Side-chain replacements in a minibinder against a blue-light sensor

The target is an FAD-dependent sensor of blue light from Gammaproteobacteria, and the sequence used may be one domain of the protein. The binding site consists mainly of a helical stretch near its C-terminus and a nearby acidic loop. The binder is an 85-residue minibinder that meets this site with two helices.

Target sequence: MPLIRLVYASQFASPISEQDAQDIIEISTVNNRKHDITGVLCDSNFYYLQCLEGGRDEVNHLYQKIAMDKRHVRPVILMYQEILHREFDDWYMGRIPAINISGAMVLKYSREREFNPYTMTPESAYQFLFELSRLNAVL

Starting binder sequence: NEDAYDPDETPDERFERLDRSIRAHLTRIQDGLVILEVYKEHLKLGIDLSGMSLAQIEATQRRARELIAQTQERIARRAAAHAAQ

A model of the two together, with the target as the first chain:
């Protein structure tokens, strides 16, 4: 079973509460631990950008559940590839709220200072998450 | 939750899983320190890659070095405690 990386974006159907966000992270952590899925996500009131790394069947199954979830609209796969090794091996799921990210960091990977993953190229979205994950560890 | 209890996991399996996680975190801190050095070098050339002042970058680098030392000690302590079982 090859190790794969999937990067996707989506929009929230309606704003979620912080309690809803906490519940989602807890459920994702338990599921991802069970299936050896690692990754990172960046979210705002409007957008969700996530990278998942793991076995092909496990990541594909998780994405199918995410794509069927009524809380998400316009899910878009930005990147799906076989990989040699993980780059987001935070144990189960790192979360980086977009409000904690400087406009300068967003502008490095986008034409605007506002976080909108739909305006990023697949490689820019991936590199954005990579840099954020490394900075988050020291900030 | 990295420390969440799992009744199907042996103590050795739990140790290895958490050790992997801590070491992954150490790697990210080390990578973050490299990124901060790049930001600092660009500021010397008048190029602001981060929105951080030089003082903020240097303070963050000091914190990162402290985190590295603390994380390395945590890895060593956990290994010693596990071996004693």
């Amino acid at each position: 079973m090859p190790l794969i990386r999937l990067v996707y974006a989506s929009q929230f159907a309606s704003p979620i509460s912080e309690q809803d966000a906490q519940d989602i992270i807890e459920i994702s952590t338990v599921n991802n631990r069970k299936h050896d899925i690692t990754g990172v996500l960046c979210d705002s009131n409007f957008y969700y950008l996530q990278c998942l790394e793991g076995g092909r069947d496990e990541v594909n199954h998780l994405y199918q559940k995410i794509a069927m979830d009524k809380r998400h609209v316009r899910p878009v796969i930005l990147m799906y590839q076989e990989i040699l090794h993980r780059e987001f091996d935070d144990w189960y799921m790192g979360r980086i709220p977009a409000i904690n990210i400087s406009g300068a960091m967003v502008l490095k990977y986008s034409r605007e200072r506002e976080f909108n993953p739909y305006t990023m190229t697949p490689e820019s979205a991936y590199q954005f998450l990579f840099e954020l994950s490394r900075l988050n560890a020291v900030l | 939750n990295e420390d969440a209890y799992d009744p199907d996991e042996t103590p050795d399996e739990r140790f290895e899983r958490l050790d992997r996680s801590i070491r992954a975190h150490l790697t990210r801190i080390q990578d973050g320190l490299v990124i901060l050095e790049v930001y600092k070098e660009h500021l010397k050339l008048g190029i602001d890659l981060s929105g951080m002042s030089l003082a903020q970058i240097e303070a963050t680098q000091r914190r990162a070095r402290e985190l590295i030392a603390q994380t390395q000690e945590r890895i060593a302590r956990r290994a010693a405690a596990h071996a004693a079982q």

In the starting complex, binder helix 1 forms salt bridges from R28 to target D89 and D90 and from D31 to target R134. Further along, I35, L36 and Y39 lie against target R134, L135 and V138, and Y39 hydrogen-bonds to target E131. On binder helix 2, T60 and A64 touch target V138, while R63 hydrogen-bonds to the backbone of target L139.

All structures and effects described here come from computational prediction, scored at the binding interface, and none is measured. Each variant carries one or more replacements in the binder and is compared with the incumbent, the best design up to that point.

E2K+D31M is predicted to impair binding. The loop residue E2 has no consistent target contact, whereas D31 on helix 1 is paired with target R134. The variant cannot be placed reliably on the target. Methionine cannot form that salt bridge, which is a plausible cause, although the two replacements are not tested separately.

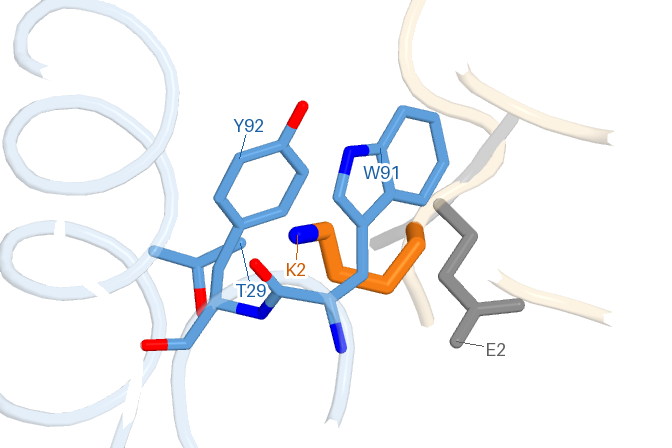
E2K laid onto the earlier design's pose near target T29, W91 and Y92, with the old side chain gray, the new one orange and target residues blue. Each close-up shows one of several predicted models, with close polar atoms joined by dashes; some don't hold up in repeat predictions, and the text doesn't count them.

I29L+G32A scores above the starting design and becomes the incumbent. On helix 1, I29 only grazes target A137 and V138, but L29 rests against both. A32, like the glycine before it, makes marginal contact with target R134 and V138. Binder R63 gains contact with V138 as binder L36 loses it. Leucine may fit this nonpolar patch better, and alanine generally stabilizes a helix relative to glycine, but the gain belongs to the pair.

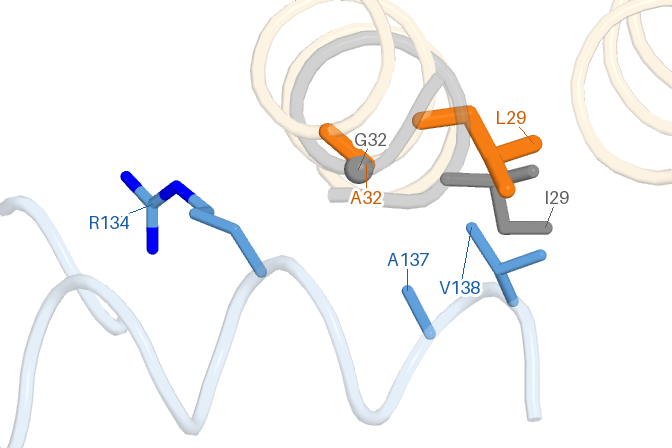
I29L+G32A with target R134, A137 and V138.

With R63W, predicted affinity decreases sharply. The incumbent's arginine on helix 2 lies against target V138, and the tryptophan variant has no dependable binding mode. A rigid indole may be unable to follow the surface as a flexible arginine does, and it also removes a positive charge near the end of the target chain.

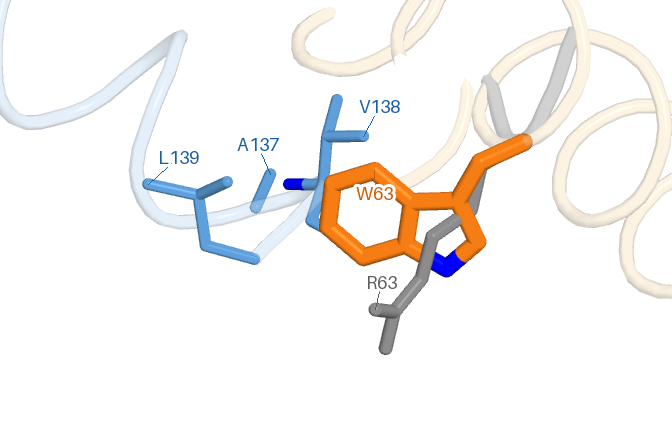
R63W laid onto the earlier design's pose, with target A137, V138 and L139.

A64L is strongly disfavored by the calculation. A64 touches target V138 from helix 2, and with leucine there the position of the binder becomes uncertain. Both side chains are nonpolar, so the result suggests a lack of room beside the valine.

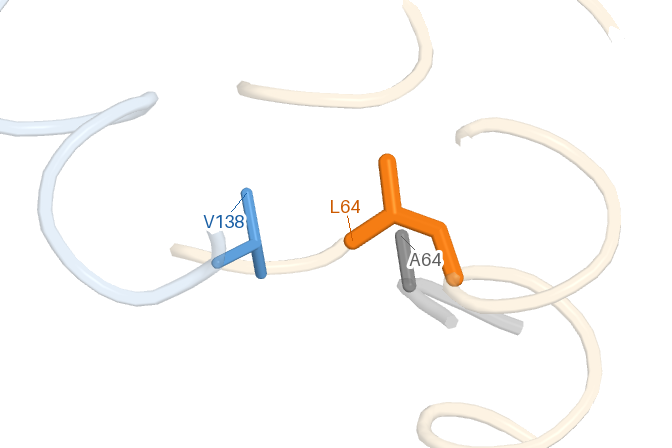
A64L with target V138.

A64Y also scores far below the incumbent. A large aromatic ring takes the place of the methyl group that meets target V138, and no reliable complex emerges. This is consistent with a size limit at position 64.

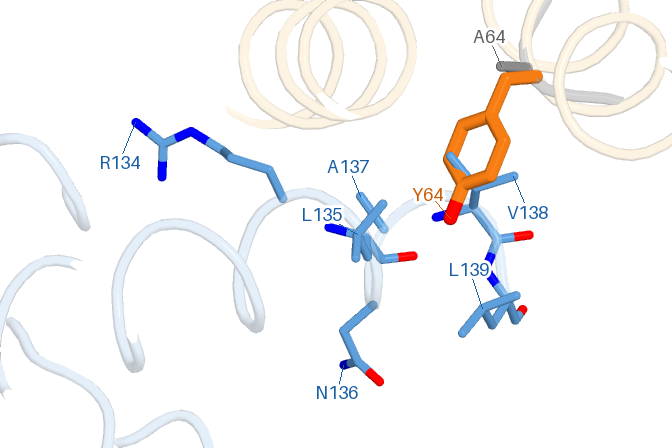
A64Y laid onto the earlier design's pose, with target R134 through L139.

Y39W+R63A is predicted to impair binding severely. Y39 on helix 1 contacts target M105, E131 and L135 and hydrogen-bonds to E131, while R63 contacts target V138. The variant yields no trustworthy arrangement. Tryptophan lacks the tyrosine hydroxyl and alanine has little of arginine's reach, so either replacement could be responsible.

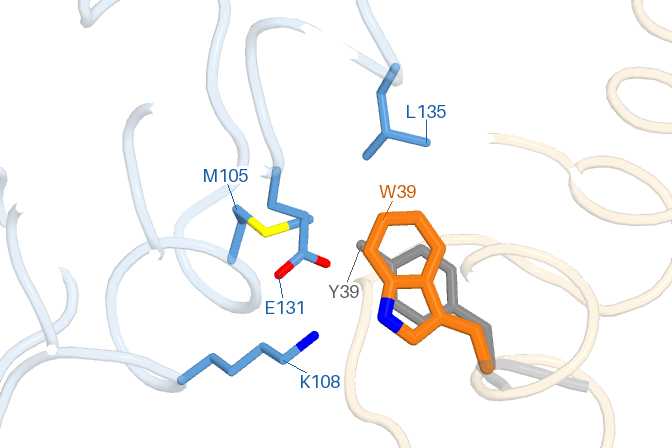
Y39W laid onto the earlier design's pose, with target M105, K108, E131 and L135.

H25Y+R63F is markedly inferior by the score. In the incumbent, H25 on helix 1 touches target A137 and R63 touches target V138, but neither new side chain can be located with confidence at the interface. The result resembles that of the other variants lacking R63, although it cannot by itself distinguish the two replacements.

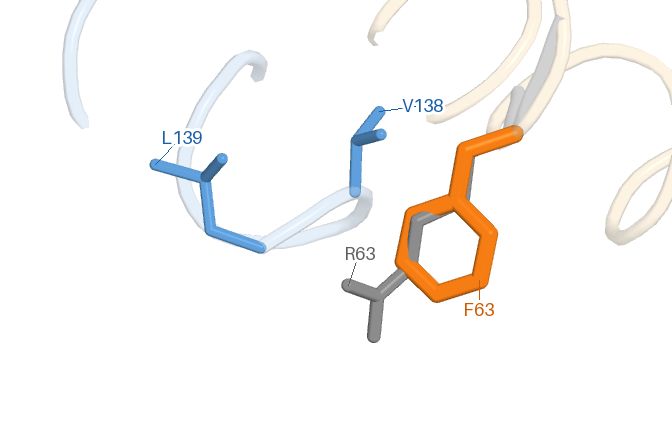
R63F laid onto the earlier design's pose, with target V138 and L139.

R28D causes a large decrease in predicted affinity. R28 on helix 1 lies against target D90 and R134 and forms a salt bridge with D90. Aspartate shortens the side chain and brings a negative charge toward the acidic loop. Repulsion in place of attraction probably contributes to the absence of a well-defined complex.

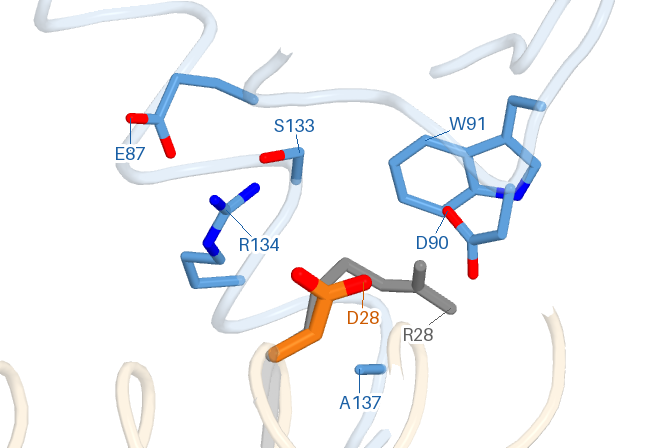
R28D laid onto the earlier design's pose, with target E87, D90, W91, S133, R134 and A137.

H25Y alone is favored by the calculation and is carried forward. Histidine touches only target A137, whereas tyrosine keeps that contact, hydrogen-bonds to the A137 backbone and also reaches target D90. Nearby, binder A24 gains contact with target D89, and binder R28 now meets target S133 and hydrogen-bonds to its backbone. The longer aromatic side chain appears to suit the span between the acidic loop and the C-terminal helix. This result also implicates R63F in the loss seen with H25Y+R63F.

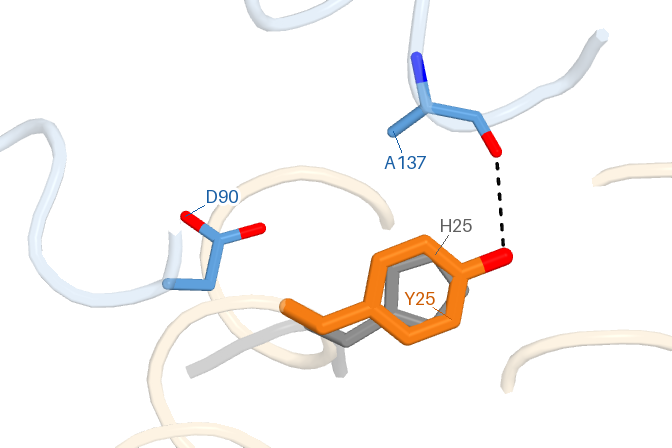
H25Y with target D90 and A137.

L36Q scores well below the new incumbent. L36 on helix 1 makes a hydrophobic contact with target L135, and the glutamine variant has no reliable placement. A polar amide is a poor partner for leucine, and shielding it from water without a hydrogen bond is likely to be costly.

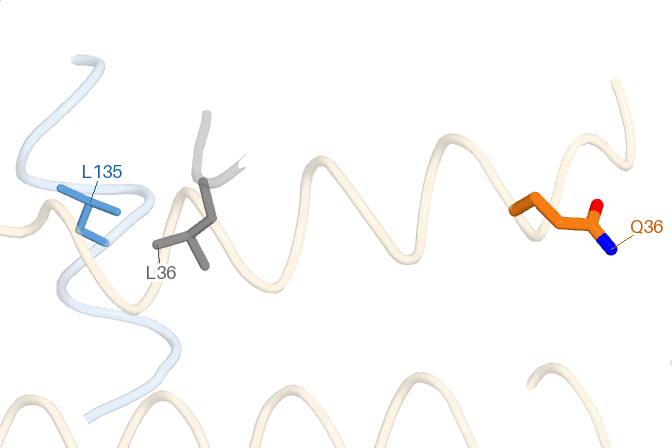
L36Q laid onto the earlier design's pose, with target L135.

A24G+A64L is predicted to impair binding substantially. A24 on helix 1 touches target D89 and D90, while G24 only skims D90. L64 remains in contact with target V138, but binder Y25 and L29 both lose contact with target A137, and the Y25 hydrogen bond disappears. Since A64L was already disfavored alone, a reasonable inference is that the larger side chain displaces the target's C-terminal segment from helix 1.

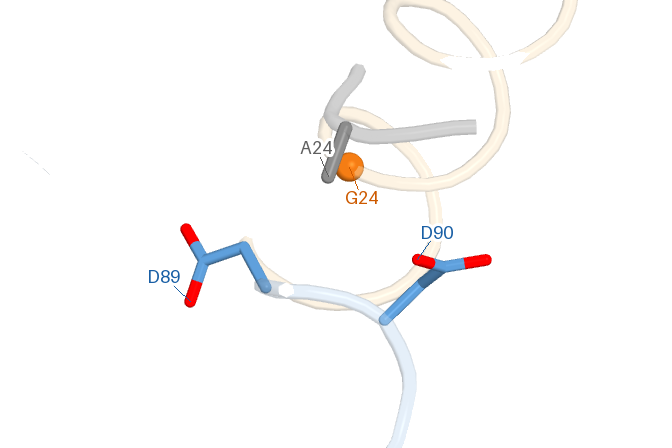
A24G with target D89 and D90.

For D6E+A32N, predicted affinity decreases greatly. The binder loop residue D6 forms a salt bridge with target R33, and A32 sits against target R134. The calculation finds no convincing complex for the variant. Glutamate preserves the charge at position 6, while asparagine adds bulk and polarity at a close contact and is less favorable in a helix. A32N is therefore the likelier cause, though it is not isolated.

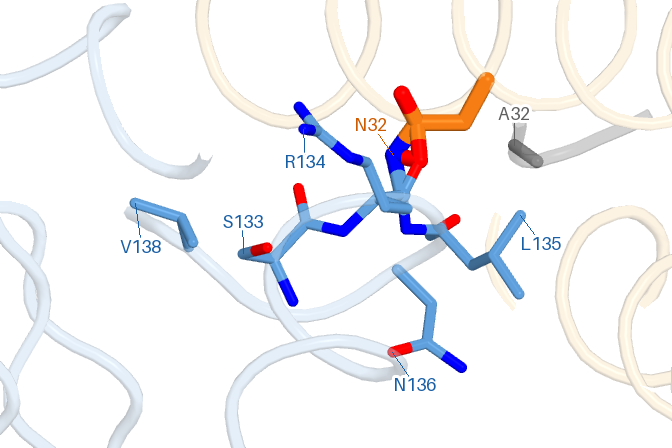
A32N with target S133, R134, L135, N136 and V138.

L49K+A64W is far inferior by the score, and its binding mode is unresolved. L49, in a binder loop, hydrogen-bonds through its backbone to target K108, so lysine here could bring like charges together. Tryptophan replaces the small A64 beside target V138. The leucine and tyrosine results at position 64 make crowding plausible, but a contribution from L49K cannot be excluded.

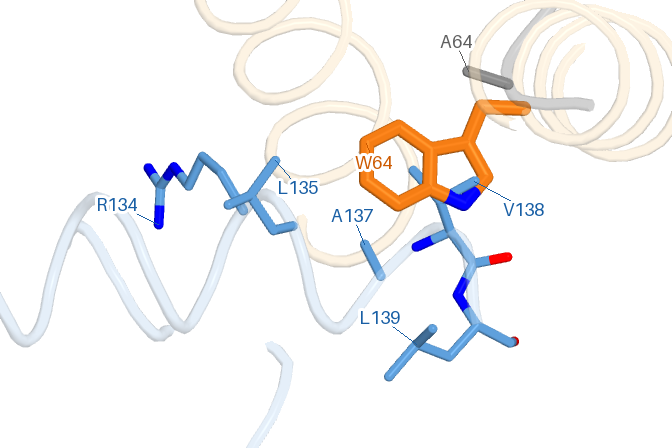
A64W laid onto the earlier design's pose, with target R134, L135, A137, V138 and L139.

R28M is heavily disfavored by the calculation. In this incumbent, R28 contacts target D90, W91, S133, R134 and A137, with a salt bridge to D90 and a hydrogen bond to the S133 backbone. Methionine is long and flexible but can supply neither polar interaction, and the variant is not docked reliably. An aliphatic chain alone thus appears insufficient here.

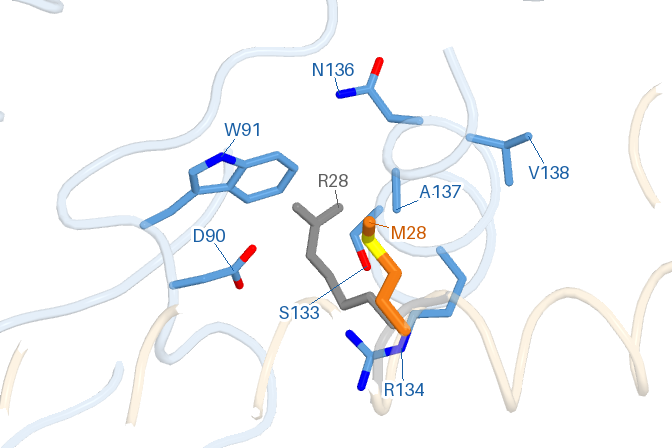
R28M laid onto the earlier design's pose, with target D90, W91, S133, R134 and A137.

A24G+V38D is predicted to improve binding and becomes the incumbent. Glycine again trades the alanine contacts with target D89 and D90 for a slight touch on D90. Position 38 on helix 1 has no persistent target contact as either valine or aspartate. The contacts do not explain the gain, and neither replacement can be credited alone. The result does show that G24 can be accommodated, which supports blaming A64L in the earlier pair.

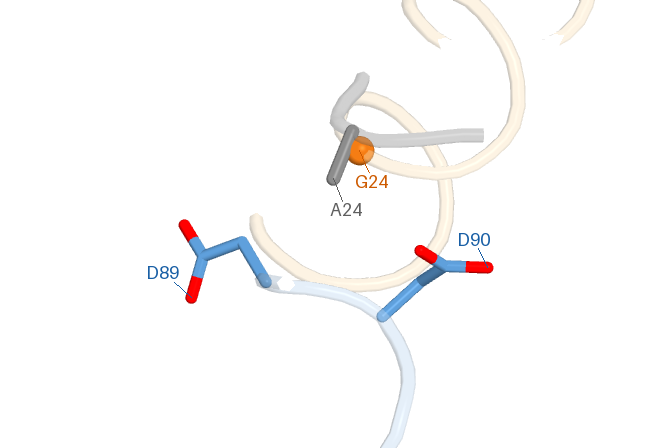
A24G, from the variant A24G+V38D, with target D89 and D90.

R28Q scores below the incumbent. Glutamine hydrogen-bonds to target D90 and still touches target R134, but it loses the salt bridge, the S133 backbone hydrogen bond and the contacts with target W91, S133 and A137. Elsewhere, binder I35 gains contact with target L135 and binder Y39 with target M105, while binder N1 loses a backbone hydrogen bond to target R33. A neutral hydrogen-bond donor seems to substitute only partly for arginine, which fits a milder loss than those seen with aspartate and methionine.

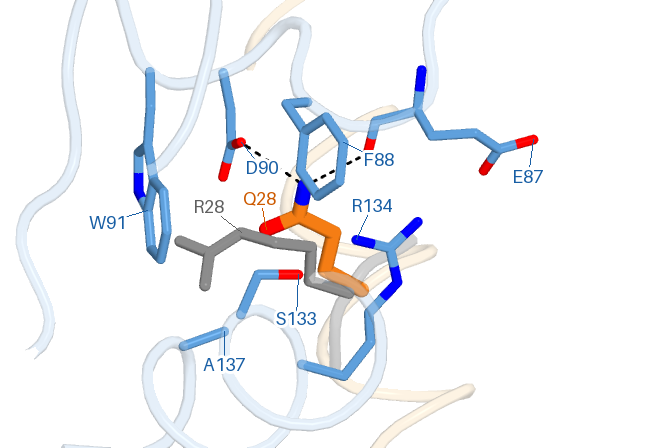
R28Q with target E87, D90, W91, S133, R134 and A137.

G24N lowers predicted affinity by a wide margin. Where glycine just brushes target D90, asparagine forms a hydrogen bond to target D89. However, binder R28 loses its contact and hydrogen bond with target S133 and comes close to the like charge of target R134. The changes at binder I35, Y39 and N1 seen with R28Q recur. A side chain larger than alanine may shift helix 1 against the acidic loop, costing more at R28 than the new bond returns.

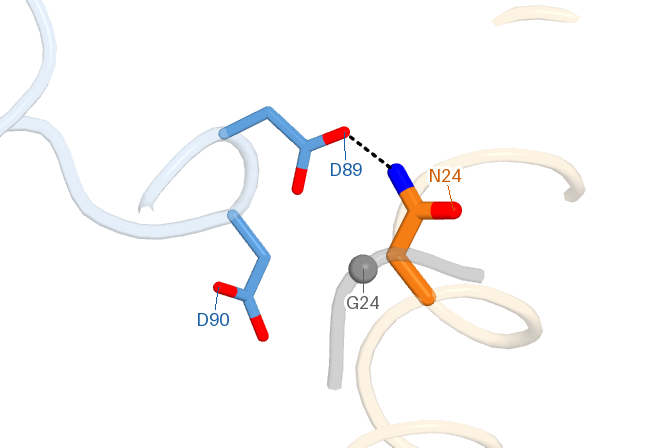
G24N with target D89 and D90.

R28L+D31Y is predicted to impair binding greatly, and no credible complex is obtained. The replacements remove the salt bridges from R28 to target D90 and from D31 to target R134. Tyrosine would also remove the like-charge approach of D31 to target E87, but any such relief does not compensate. The outcome agrees with the other losses of R28 and leaves the effect of D31Y undetermined.

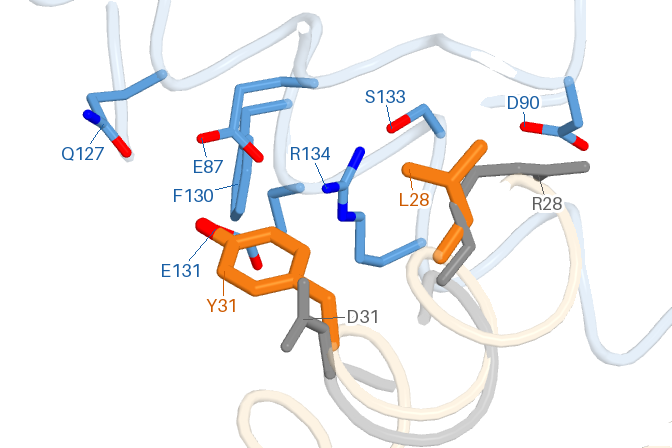
R28L+D31Y laid onto the earlier design's pose, with target E87, D90, F130, E131, S133 and R134.

The best design overall carries A24G+H25Y+I29L+G32A+V38D. It scores far above the starting design, and its interface is predicted with confidence.

Final binder sequence: NEDAYDPDETPDERFERLDRSIRGYLTRLQDALVILEDYKEHLKLGIDLSGMSLAQIEATQRRARELIAQTQERIARRAAAHAAQ

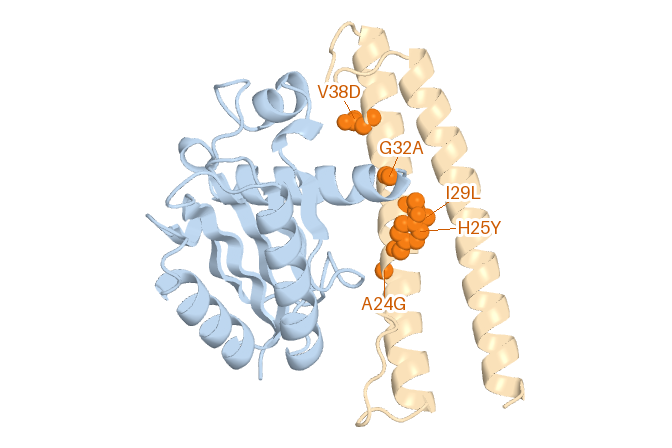
The whole final complex, with the target pale blue, the binder pale orange and the side chains that differ from the start shown as orange spheres.

For this target, the predictions favor a binder helix that links the acidic loop to the C-terminal helix. Arginine at binder position 28 is the best-supported requirement, pairing with target D90 and bonding to the S133 backbone. Tyrosine at 25 is favored for reaching both target D90 and the A137 backbone. Leucine at 29, against target A137 and V138, is favored together with alanine at 32, and leucine at 36 supplies a nonpolar partner for target L135. Binder D31 and Y39 provide polar links to target R134 and E131, although each is replaced only alongside another residue. On helix 2, the predictions favor arginine at 63 and the small alanine at 64 beside target V138.

The calculation argues against neutral or acidic replacements at 28, a polar side chain at 36, aromatic rings at 63 and added bulk at 64. Position 24, and less certainly 32, is best kept small. A new hydrogen bond is not predicted to help when it comes at the expense of the interactions made by R28.